The target was a flavin reductase-like domain from a Chloroflexota protein.

Target sequence: METDVSILIFECLDYNKAMNYLESSLPVDEQLRTAMRQWASGIGVVAAEYEGARHGMTVSSFTSVSADPPMVLVSLHKETRTHDLVLQSRAFGVTLLAADQQQLSDRFAGRLGDDDDRFSGLETFSLVSGSPLLKGGLAVFDCRLEGSYDANTTSVMFGVVLTARLSDRPEAELKPLLYHNRDYRSLLS

The site was a largely hydrophobic β-sheet face with polar loops at its edges. The binder was a helical miniprotein of 64 residues that rested its second and third helices there.

Starting binder: NEDLETLAALFAASEDASREERAQVILQVAAHFQQQRLDGLVSAEQDREMAQFLLDVMRRWNKQ

Folding the sequences together gives this model.
Amino acid sequence: METDVSILIFECLDYNKAMNYLESSLPVDEQLRTAMRQWASGIGVVAAEYEGARHGMTVSSFTSVSADPPMVLVSLHKETRTHDLVLQSRAFGVTLLAADQQQLSDRFAGRLGDDDDRFSGLETFSLVSGSPLLKGGLAVFDCRLEGSYDANTTSVMFGVVLTARLSDRPEAELKPLLYHNRDYRSLLS
Amino acid sequence: NEDLETLAALFAASEDASREERAQVILQVAAHFQQQRLDGLVSAEQDREMAQFLLDVMRRWNKQ
Repeated sequence: METDVSILIFECLDYNKAMNYLESSLPVDEQLRTAMRQWASGIGVVAAEYEGARHGMTVSSFTSVSADPPMVLVSLHKETRTHDLVLQSRAFGVTLLAADQQQLSDRFAGRLGDDDDRFSGLETFSLVSGSPLLKGGLAVFDCRLEGSYDANTTSVMFGVVLTARLSDRPEAELKPLLYHNRDYRSLLS
Repeated sequence: NEDLETLAALFAASEDASREERAQVILQVAAHFQQQRLDGLVSAEQDREMAQFLLDVMRRWNKQ
């Protein structure tokens, strides 16, 4: 009798693992949000400056549109100071973060409570557009805003890349800060 | 050619979508094309065509 129950338990566990995926009773939109946490992304900081005001924010939505012409895009929430400065200046900078820059990511996501001046104590520079760029990342992109698509709660910013620079880090240190499962990750090798 | 025809059909199918859904189509197409570019599958002509196509879509969809 106990042996039969044990066999049934093993068969249930084996059957549930036959697909190697959990069942879910969530609505499909919640299933999508939950499953997308397993899609890893890089992390960048978008920044802009206009008439002496500057602000920046952490993003994971950055990607290339084309190499020639050199274009990128990024999605920004409309109720942020960074979003407004990008529209006002018609420019923005993007700094891709390295694996050892988690604290910078937290700062520009507003997690450290330093919202008055996120750039305080940081080394910044600019190239052509005047947009702030952070030292020490993987790469920087200095962009002119070509246009934006209003997606109600966000805007998709299309940028023409005026210039880009790769970090002078040794190749072994060119490792991205990654975002996965609502947490930071880094490459093993 | 066939890649542009496929994209045109996808974007045509999205003409009745919400602004949020349209933004997702733009993001997904750009990300897909970036992966193809990393794989060496995108010519300079295809890059120019993709850039112009996405800009035209963005401008048209903003006016709707």

All structures and effects on binding were computed, and none came from an experiment. Every mutation was made in the binder, and each variant was compared with the parent sequence, the best design up to that point.

## Variant 1

With Leu7Ala and Arg19Pro, binding was expected to decrease. Arg19 had hydrogen-bonded to target Tyr149 and the Asp150 backbone. Proline, which has no hydrogen to donate, only packed against target Ala151 and Asn152, possibly explaining the loss. Position 7 stayed off the interface.

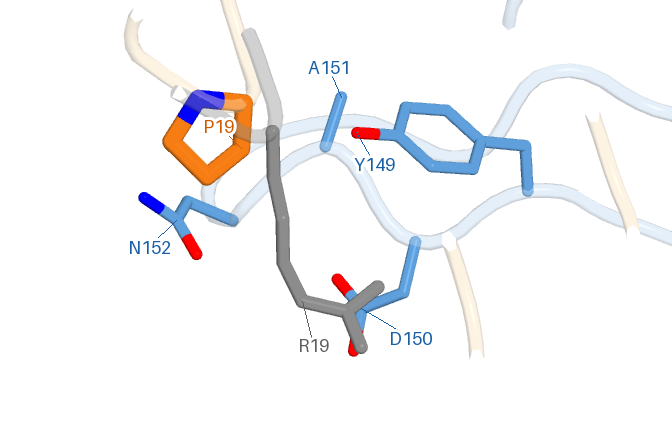
Arg19Pro beside target Tyr149, Asp150, Ala151 and Asn152, with the old side chain gray, the new one orange and target residues blue. The close-ups each come from a single predicted structure, whose polar contacts are dashed; only those that persist from model to model count as bonds in the text.

## Variant 2

For Ala30Leu and Ala51Pro, the predicted result was a large loss, with no reliable binding pose. The alanines had lain against target Leu73 and Pro69, respectively. Leucine may have crowded the sheet, or proline may have disrupted the third helix.

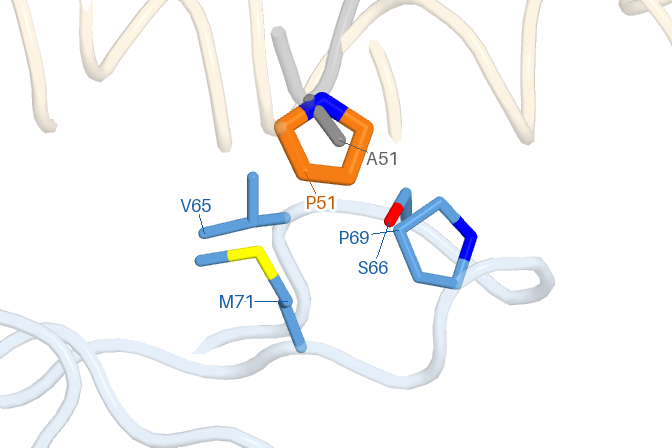
Ala51Pro near target Pro69 and Met71, overlaid on the parent's pose.

## Variant 3

Asp3Arg, Gln28Phe and Ala31Gln were flagged as probably tighter than the parent sequence. The longer Gln31 packed against target Thr63, which alanine had only grazed. Positions 3 and 28 made no persistent target contact, and no single mutation could be credited. All three were carried forward.

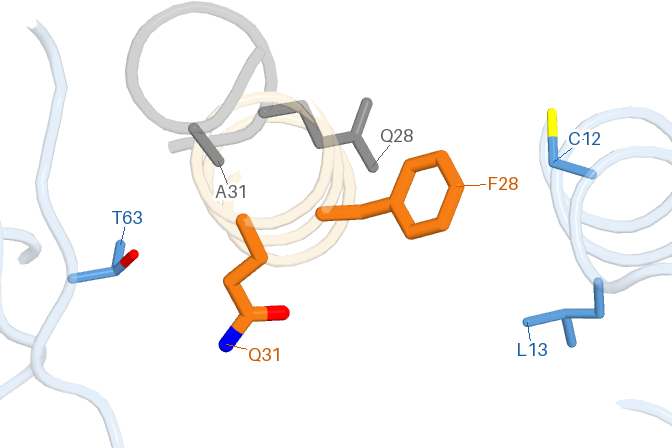
Ala31Gln and Gln28Phe with target Cys12, Leu13 and Thr63.

## Variant 4

With Asp47Asn, Leu54Phe and Leu55Val, binding was expected to fall sharply, and the complex could not be modelled confidently. Asp47 had hydrogen-bonded to the target Ala67 backbone, Leu54 had brushed target Val65 and Phe158, and Leu55 had covered target Met71, Glu146 and Phe158. Shorter, β-branched valine may have filled that space poorly.

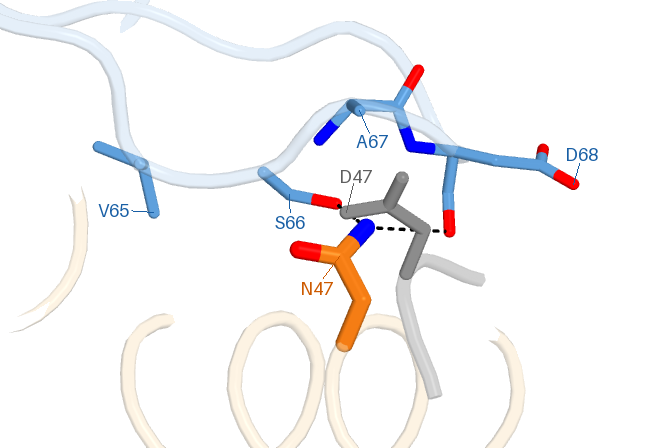
Asp47Asn beside the target segment from Val65 to Asp68.

## Variant 5

For Arg19His and Leu27Glu, the prediction was a loss. His19 hydrogen-bonded to target Tyr149 but lacked arginine's bond to the Asp150 backbone. Glu27 traded packing on target Leu73 for a hydrogen bond to Ser75, perhaps poor compensation for placing a charge by a hydrophobic surface.

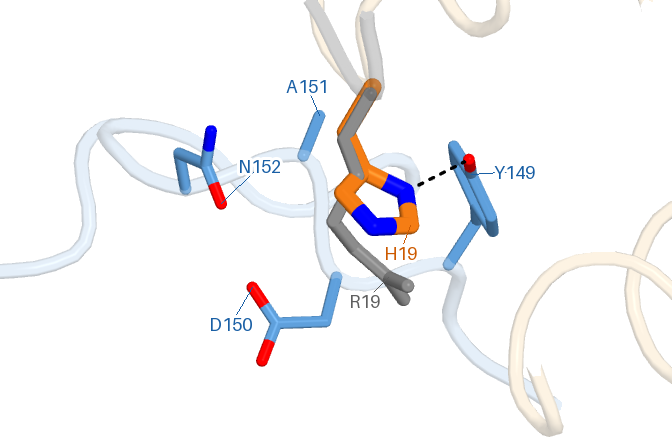
Arg19His with target Tyr149, Asp150, Ala151 and Asn152.

## Variant 6

Asp16Asn, Phe28Met and Ala51Ser were flagged as probably much looser, and their placement on the target was uncertain. Of the replaced residues, only Ala51 had steadily touched the target, at Pro69. Serine is more polar and less helix-friendly, though the other mutations could also have contributed.

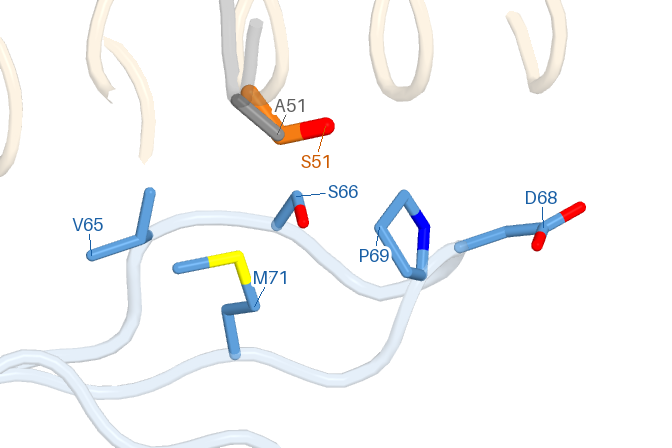
Ala51Ser near target Ser66, Pro69 and Met71.

## Variant 7

With Glu20Asp and Glu21Phe, binding was expected to increase. Glu20 had hydrogen-bonded to target Asn152, whereas the shorter Asp20 bonded to the backbones of Asn152 and Thr153 and to the Thr153 side chain, suggesting a closer fit to this loop. Phe21 added packing on target Asp29 and Leu32, and binder Leu54 settled onto target Phe158. Both mutations were retained.

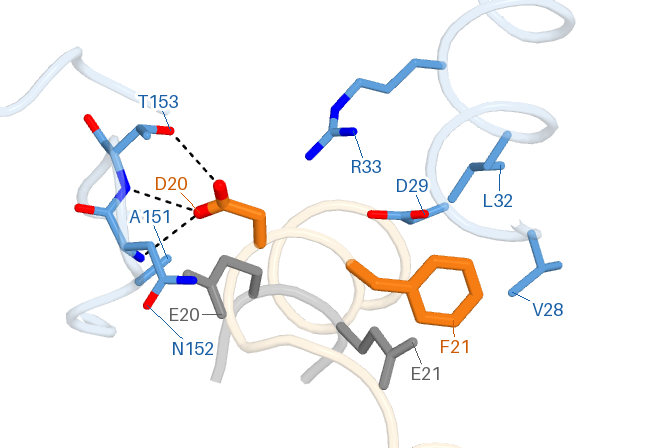
Glu20Asp and Glu21Phe with target Asp29, Leu32, Asn152 and Thr153.

## Variant 8

For Arg3Asn and Asp20Lys, the computed result was a large loss, without a dependable pose. Position 3 had been off the interface, making Lys20 the likelier cause. Its long, positive side chain could not accept the hydrogen bonds that aspartate took from the target loop.

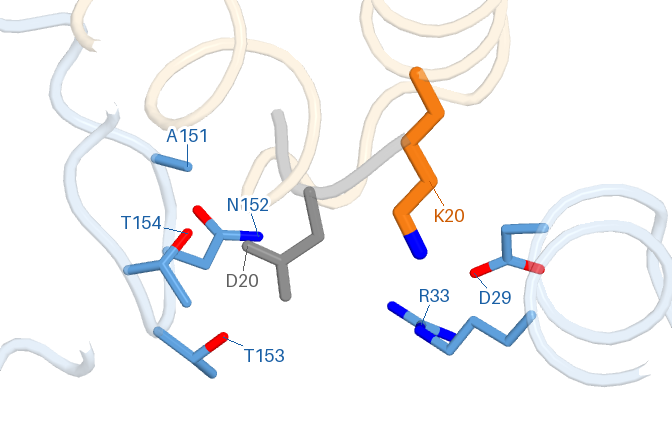
Asp20Lys near target Asn152 and Thr153, superposed on the parent's pose.

## Variant 9

Thr6Ser and Leu54Asp were flagged as probably far looser, and no convincing complex emerged. Thr6 had made no lasting target contact, but Leu54 had rested on target Phe158. Burying a carboxylate against that ring would likely be costly.

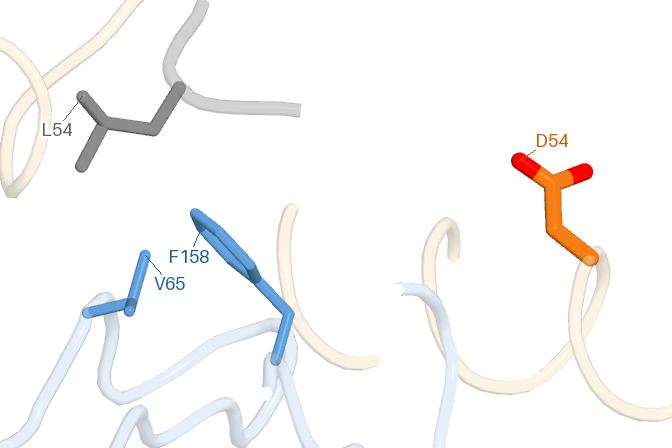
Leu54Asp with target Val65 and Phe158, overlaid on the parent's pose.

## Variant 10

With Asp20Glu and Arg22Gln, binding was expected to decrease. Glu20 kept a hydrogen bond to target Asn152 but lost those to its backbone and to Thr153. Gln22 still packed on target Tyr149 and added a hydrogen bond to it, while binder Leu54 left target Phe158. Side-chain length at position 20 seemed to matter even with the charge unchanged.

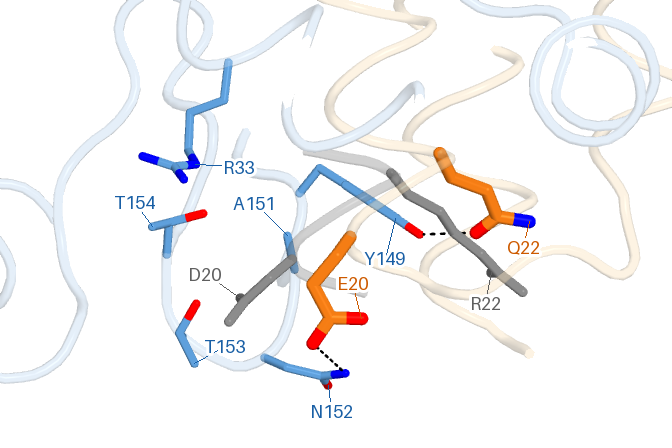
Asp20Glu and Arg22Gln with target Tyr149, Asn152 and Thr153.

## Variant 11

For Ala23Thr, Arg59Val and Asn62Phe, the prediction was a steep loss, with the pose unresolved. Valine could not keep Arg59's salt bridge to target Glu146, nor phenylalanine Asn62's hydrogen bonds to the target Ser148 and Asp150 backbones. Threonine also added bulk where Ala23 had met target Tyr149.

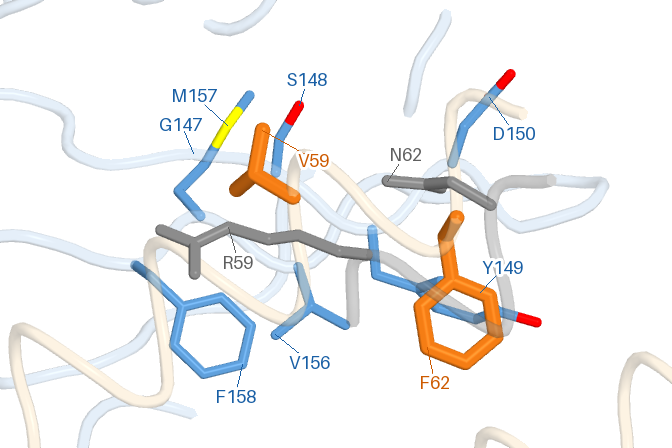
Asn62Phe and Arg59Val near target Ser148, Tyr149 and Asp150, superposed on the parent's pose.

## Variant 12

Arg22Phe and Ala30Val were flagged as probably much looser, leaving no trustworthy pose. Arg22 had packed on target Tyr149, and Ala30 on target Leu73. As in variant 2, enlarging position 30 accompanied a large loss, suggesting little room there, although neither variant isolated it.

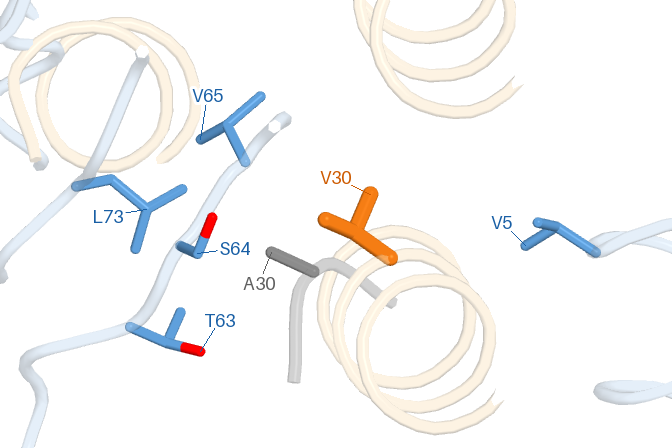
Ala30Val near target Thr63, Val65 and Leu73, overlaid on the parent's pose.

## Variant 13

With Arg3Tyr, Ile26Arg and Arg37Tyr, binding was expected to drop steeply, and the docking was uncertain. Arg26 put a charge where isoleucine had packed against target Tyr149 and Phe158. Tyr37 was unlikely to reproduce arginine's hydrogen bonds to target Ser64 and the Val65 backbone. Position 3 had contributed no stable contact.

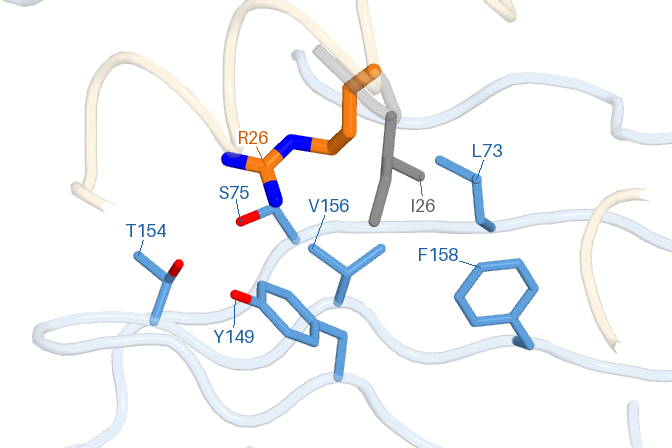
Ile26Arg near target Leu73, Tyr149 and Phe158, superposed on the parent's pose.

## Variant 14

For Phe21Tyr and His32Phe, the predicted result was parity with the parent sequence. The pose shifted, with Tyr21 meeting target Val5 instead of Asp29 and Leu32, and Phe32 gaining contact with target Leu13. These exchanges may have balanced out, and neither mutation was kept.

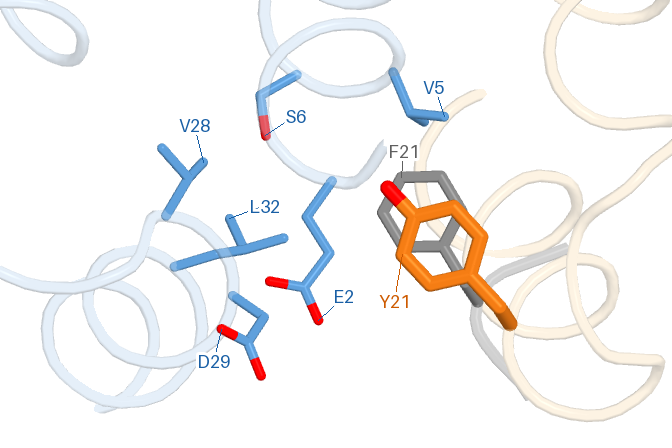
Phe21Tyr with target Val5, Asp29 and Leu32.

## Variant 15

Arg19Pro, Phe21Glu and Gln31Ala were flagged as probably indistinguishable from the parent sequence, which was retained. Pro19 lost contact with target Tyr149 and Asp150, Glu21 left the target helix, and Ala31 only skimmed target Thr63. The contacts did not explain this tolerance, which tempered the reading of variant 1 and pointed to Asp20 as the likelier source of the gain in variant 7.

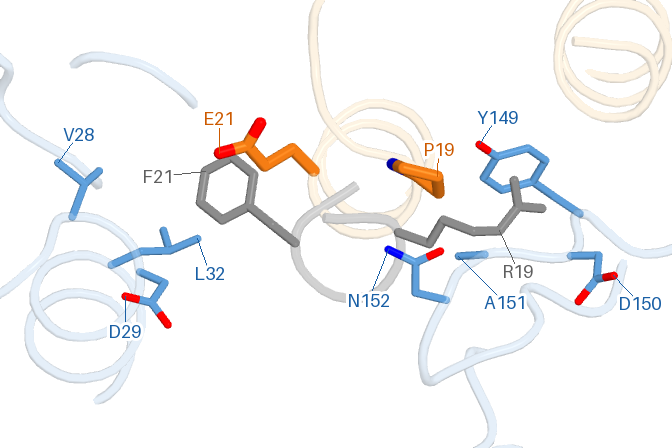
Arg19Pro and Phe21Glu with target Asp29, Leu32, Tyr149 and Asp150.

## Variant 16

With Arg19Glu, Phe21Lys and Leu54Tyr, binding was expected to decrease. Glu19 hydrogen-bonded to the backbone of target Asn152 instead of Asp150 and left Tyr149, while Lys21 made no steady contact. Tyr54 reached target Val65 as well as Phe158, but binder Arg59 lost its salt bridge to target Glu146. The cause remained ambiguous.

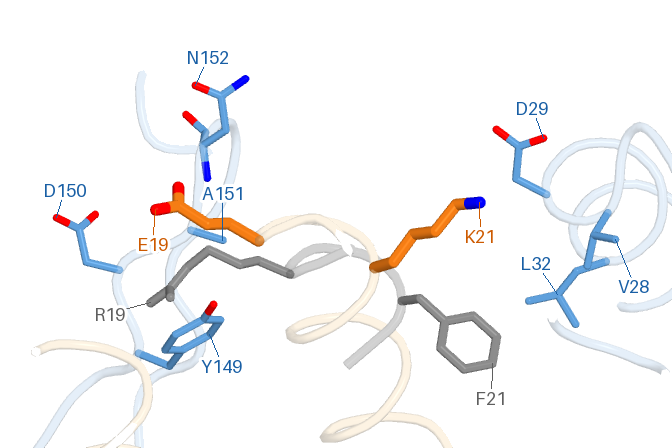
Arg19Glu and Phe21Lys with target Leu32, Tyr149, Ala151 and Asn152.

## Variant 17

For Leu10Phe, Arg19Ile and Asp47Tyr, the computed result was a large loss, with no well-defined complex. Leu10 had been off the interface, and isoleucine could not supply Arg19's side-chain hydrogen bonding. Since position 19 had tolerated proline, a likelier problem was bulky tyrosine replacing Asp47 against target Ser66 and Ala67.

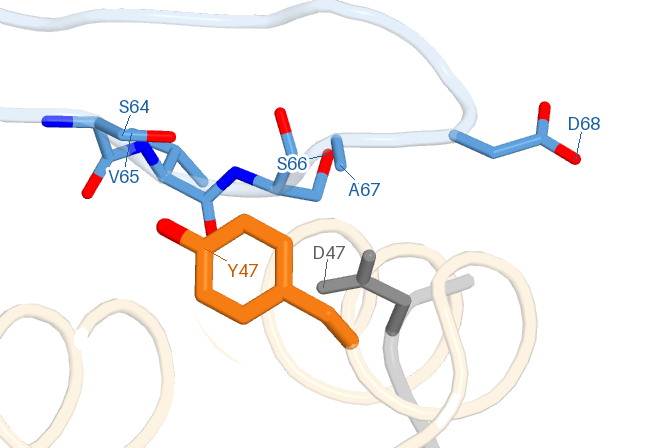
Asp47Tyr beside target Ser66, Ala67 and Asp68, overlaid on the parent's pose.

## Variant 18

Gln36Lys and Met50Phe were flagged as probably tighter than the parent sequence. Phe50 packed on target Val65, which methionine had hardly reached, while position 36 stayed off the interface. The pose shifted, bringing binder Gln31 onto target Trp39 and binder Gln34 onto target Thr63, with a hydrogen bond to the Ser64 backbone. Better hydrophobic coverage plausibly helped, and both mutations were kept.

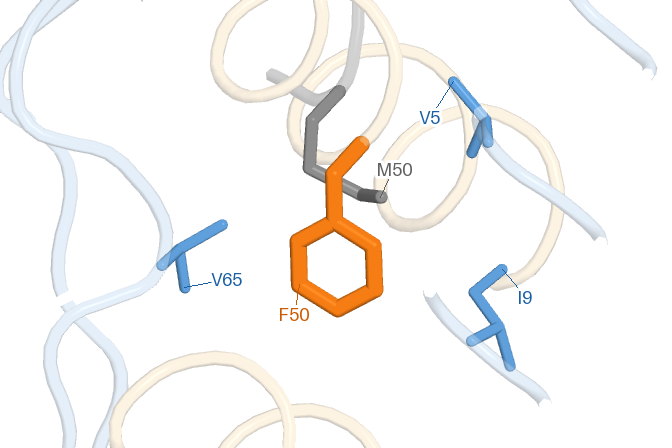
Met50Phe with target Val5, Ile9 and Val65.

## The resulting design

Variant 18 was the best overall, with a confidently modelled interface and far better predicted binding than the start. It carried Asp3Arg, Glu20Asp, Glu21Phe, Gln28Phe, Ala31Gln, Gln36Lys and Met50Phe.

Final binder: NERLETLAALFAASEDASRDFRAQVILFVAQHFQQKRLDGLVSAEQDREFAQFLLDVMRRWNKQ

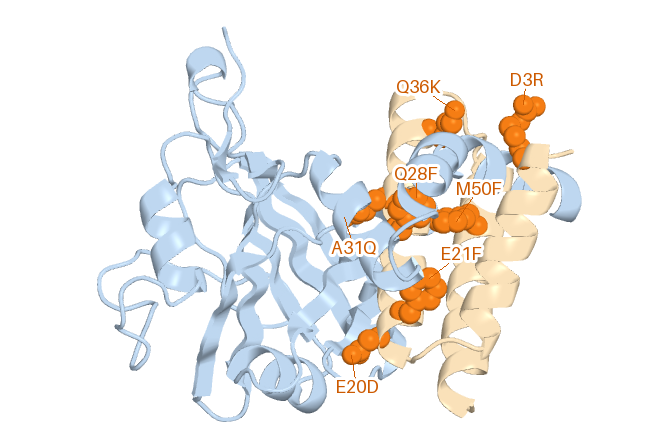
The final complex, with the target pale blue, the binder pale orange and side chains that differ from the start as orange spheres.

## What the predictions favored

The predictions favored hydrophobic coverage of the target sheet, with binder Ile26, Leu54, Leu55 and Met58 around target Phe158, and binder Phe50 on target Val65. Alanine appeared to suit the close approaches of binder positions 23, 30 and 51 to target Tyr149, Leu73 and Pro69, respectively.

At the edges, they favored well-placed polar groups. These were binder Asp20 at target Asn152 and Thr153, binder Gln34 and Arg37 at target Ser64, binder Asp47 at the target Ala67 backbone, and binder Asn62 at the target Ser148 and Asp150 backbones. Binder Phe21 and Phe28 extended the final interface onto the target's helices, although Phe21, like Arg19 and Gln31, seemed replaceable.

Since mutations always came in groups, individual preferences remained inferences. The predictions argued against charges at binder positions 26, 27 and 54, longer side chains at 20, extra bulk at 30, proline or serine at 51, and aromatic rings in place of the hydrogen-bonding residues at 37, 47 and 62.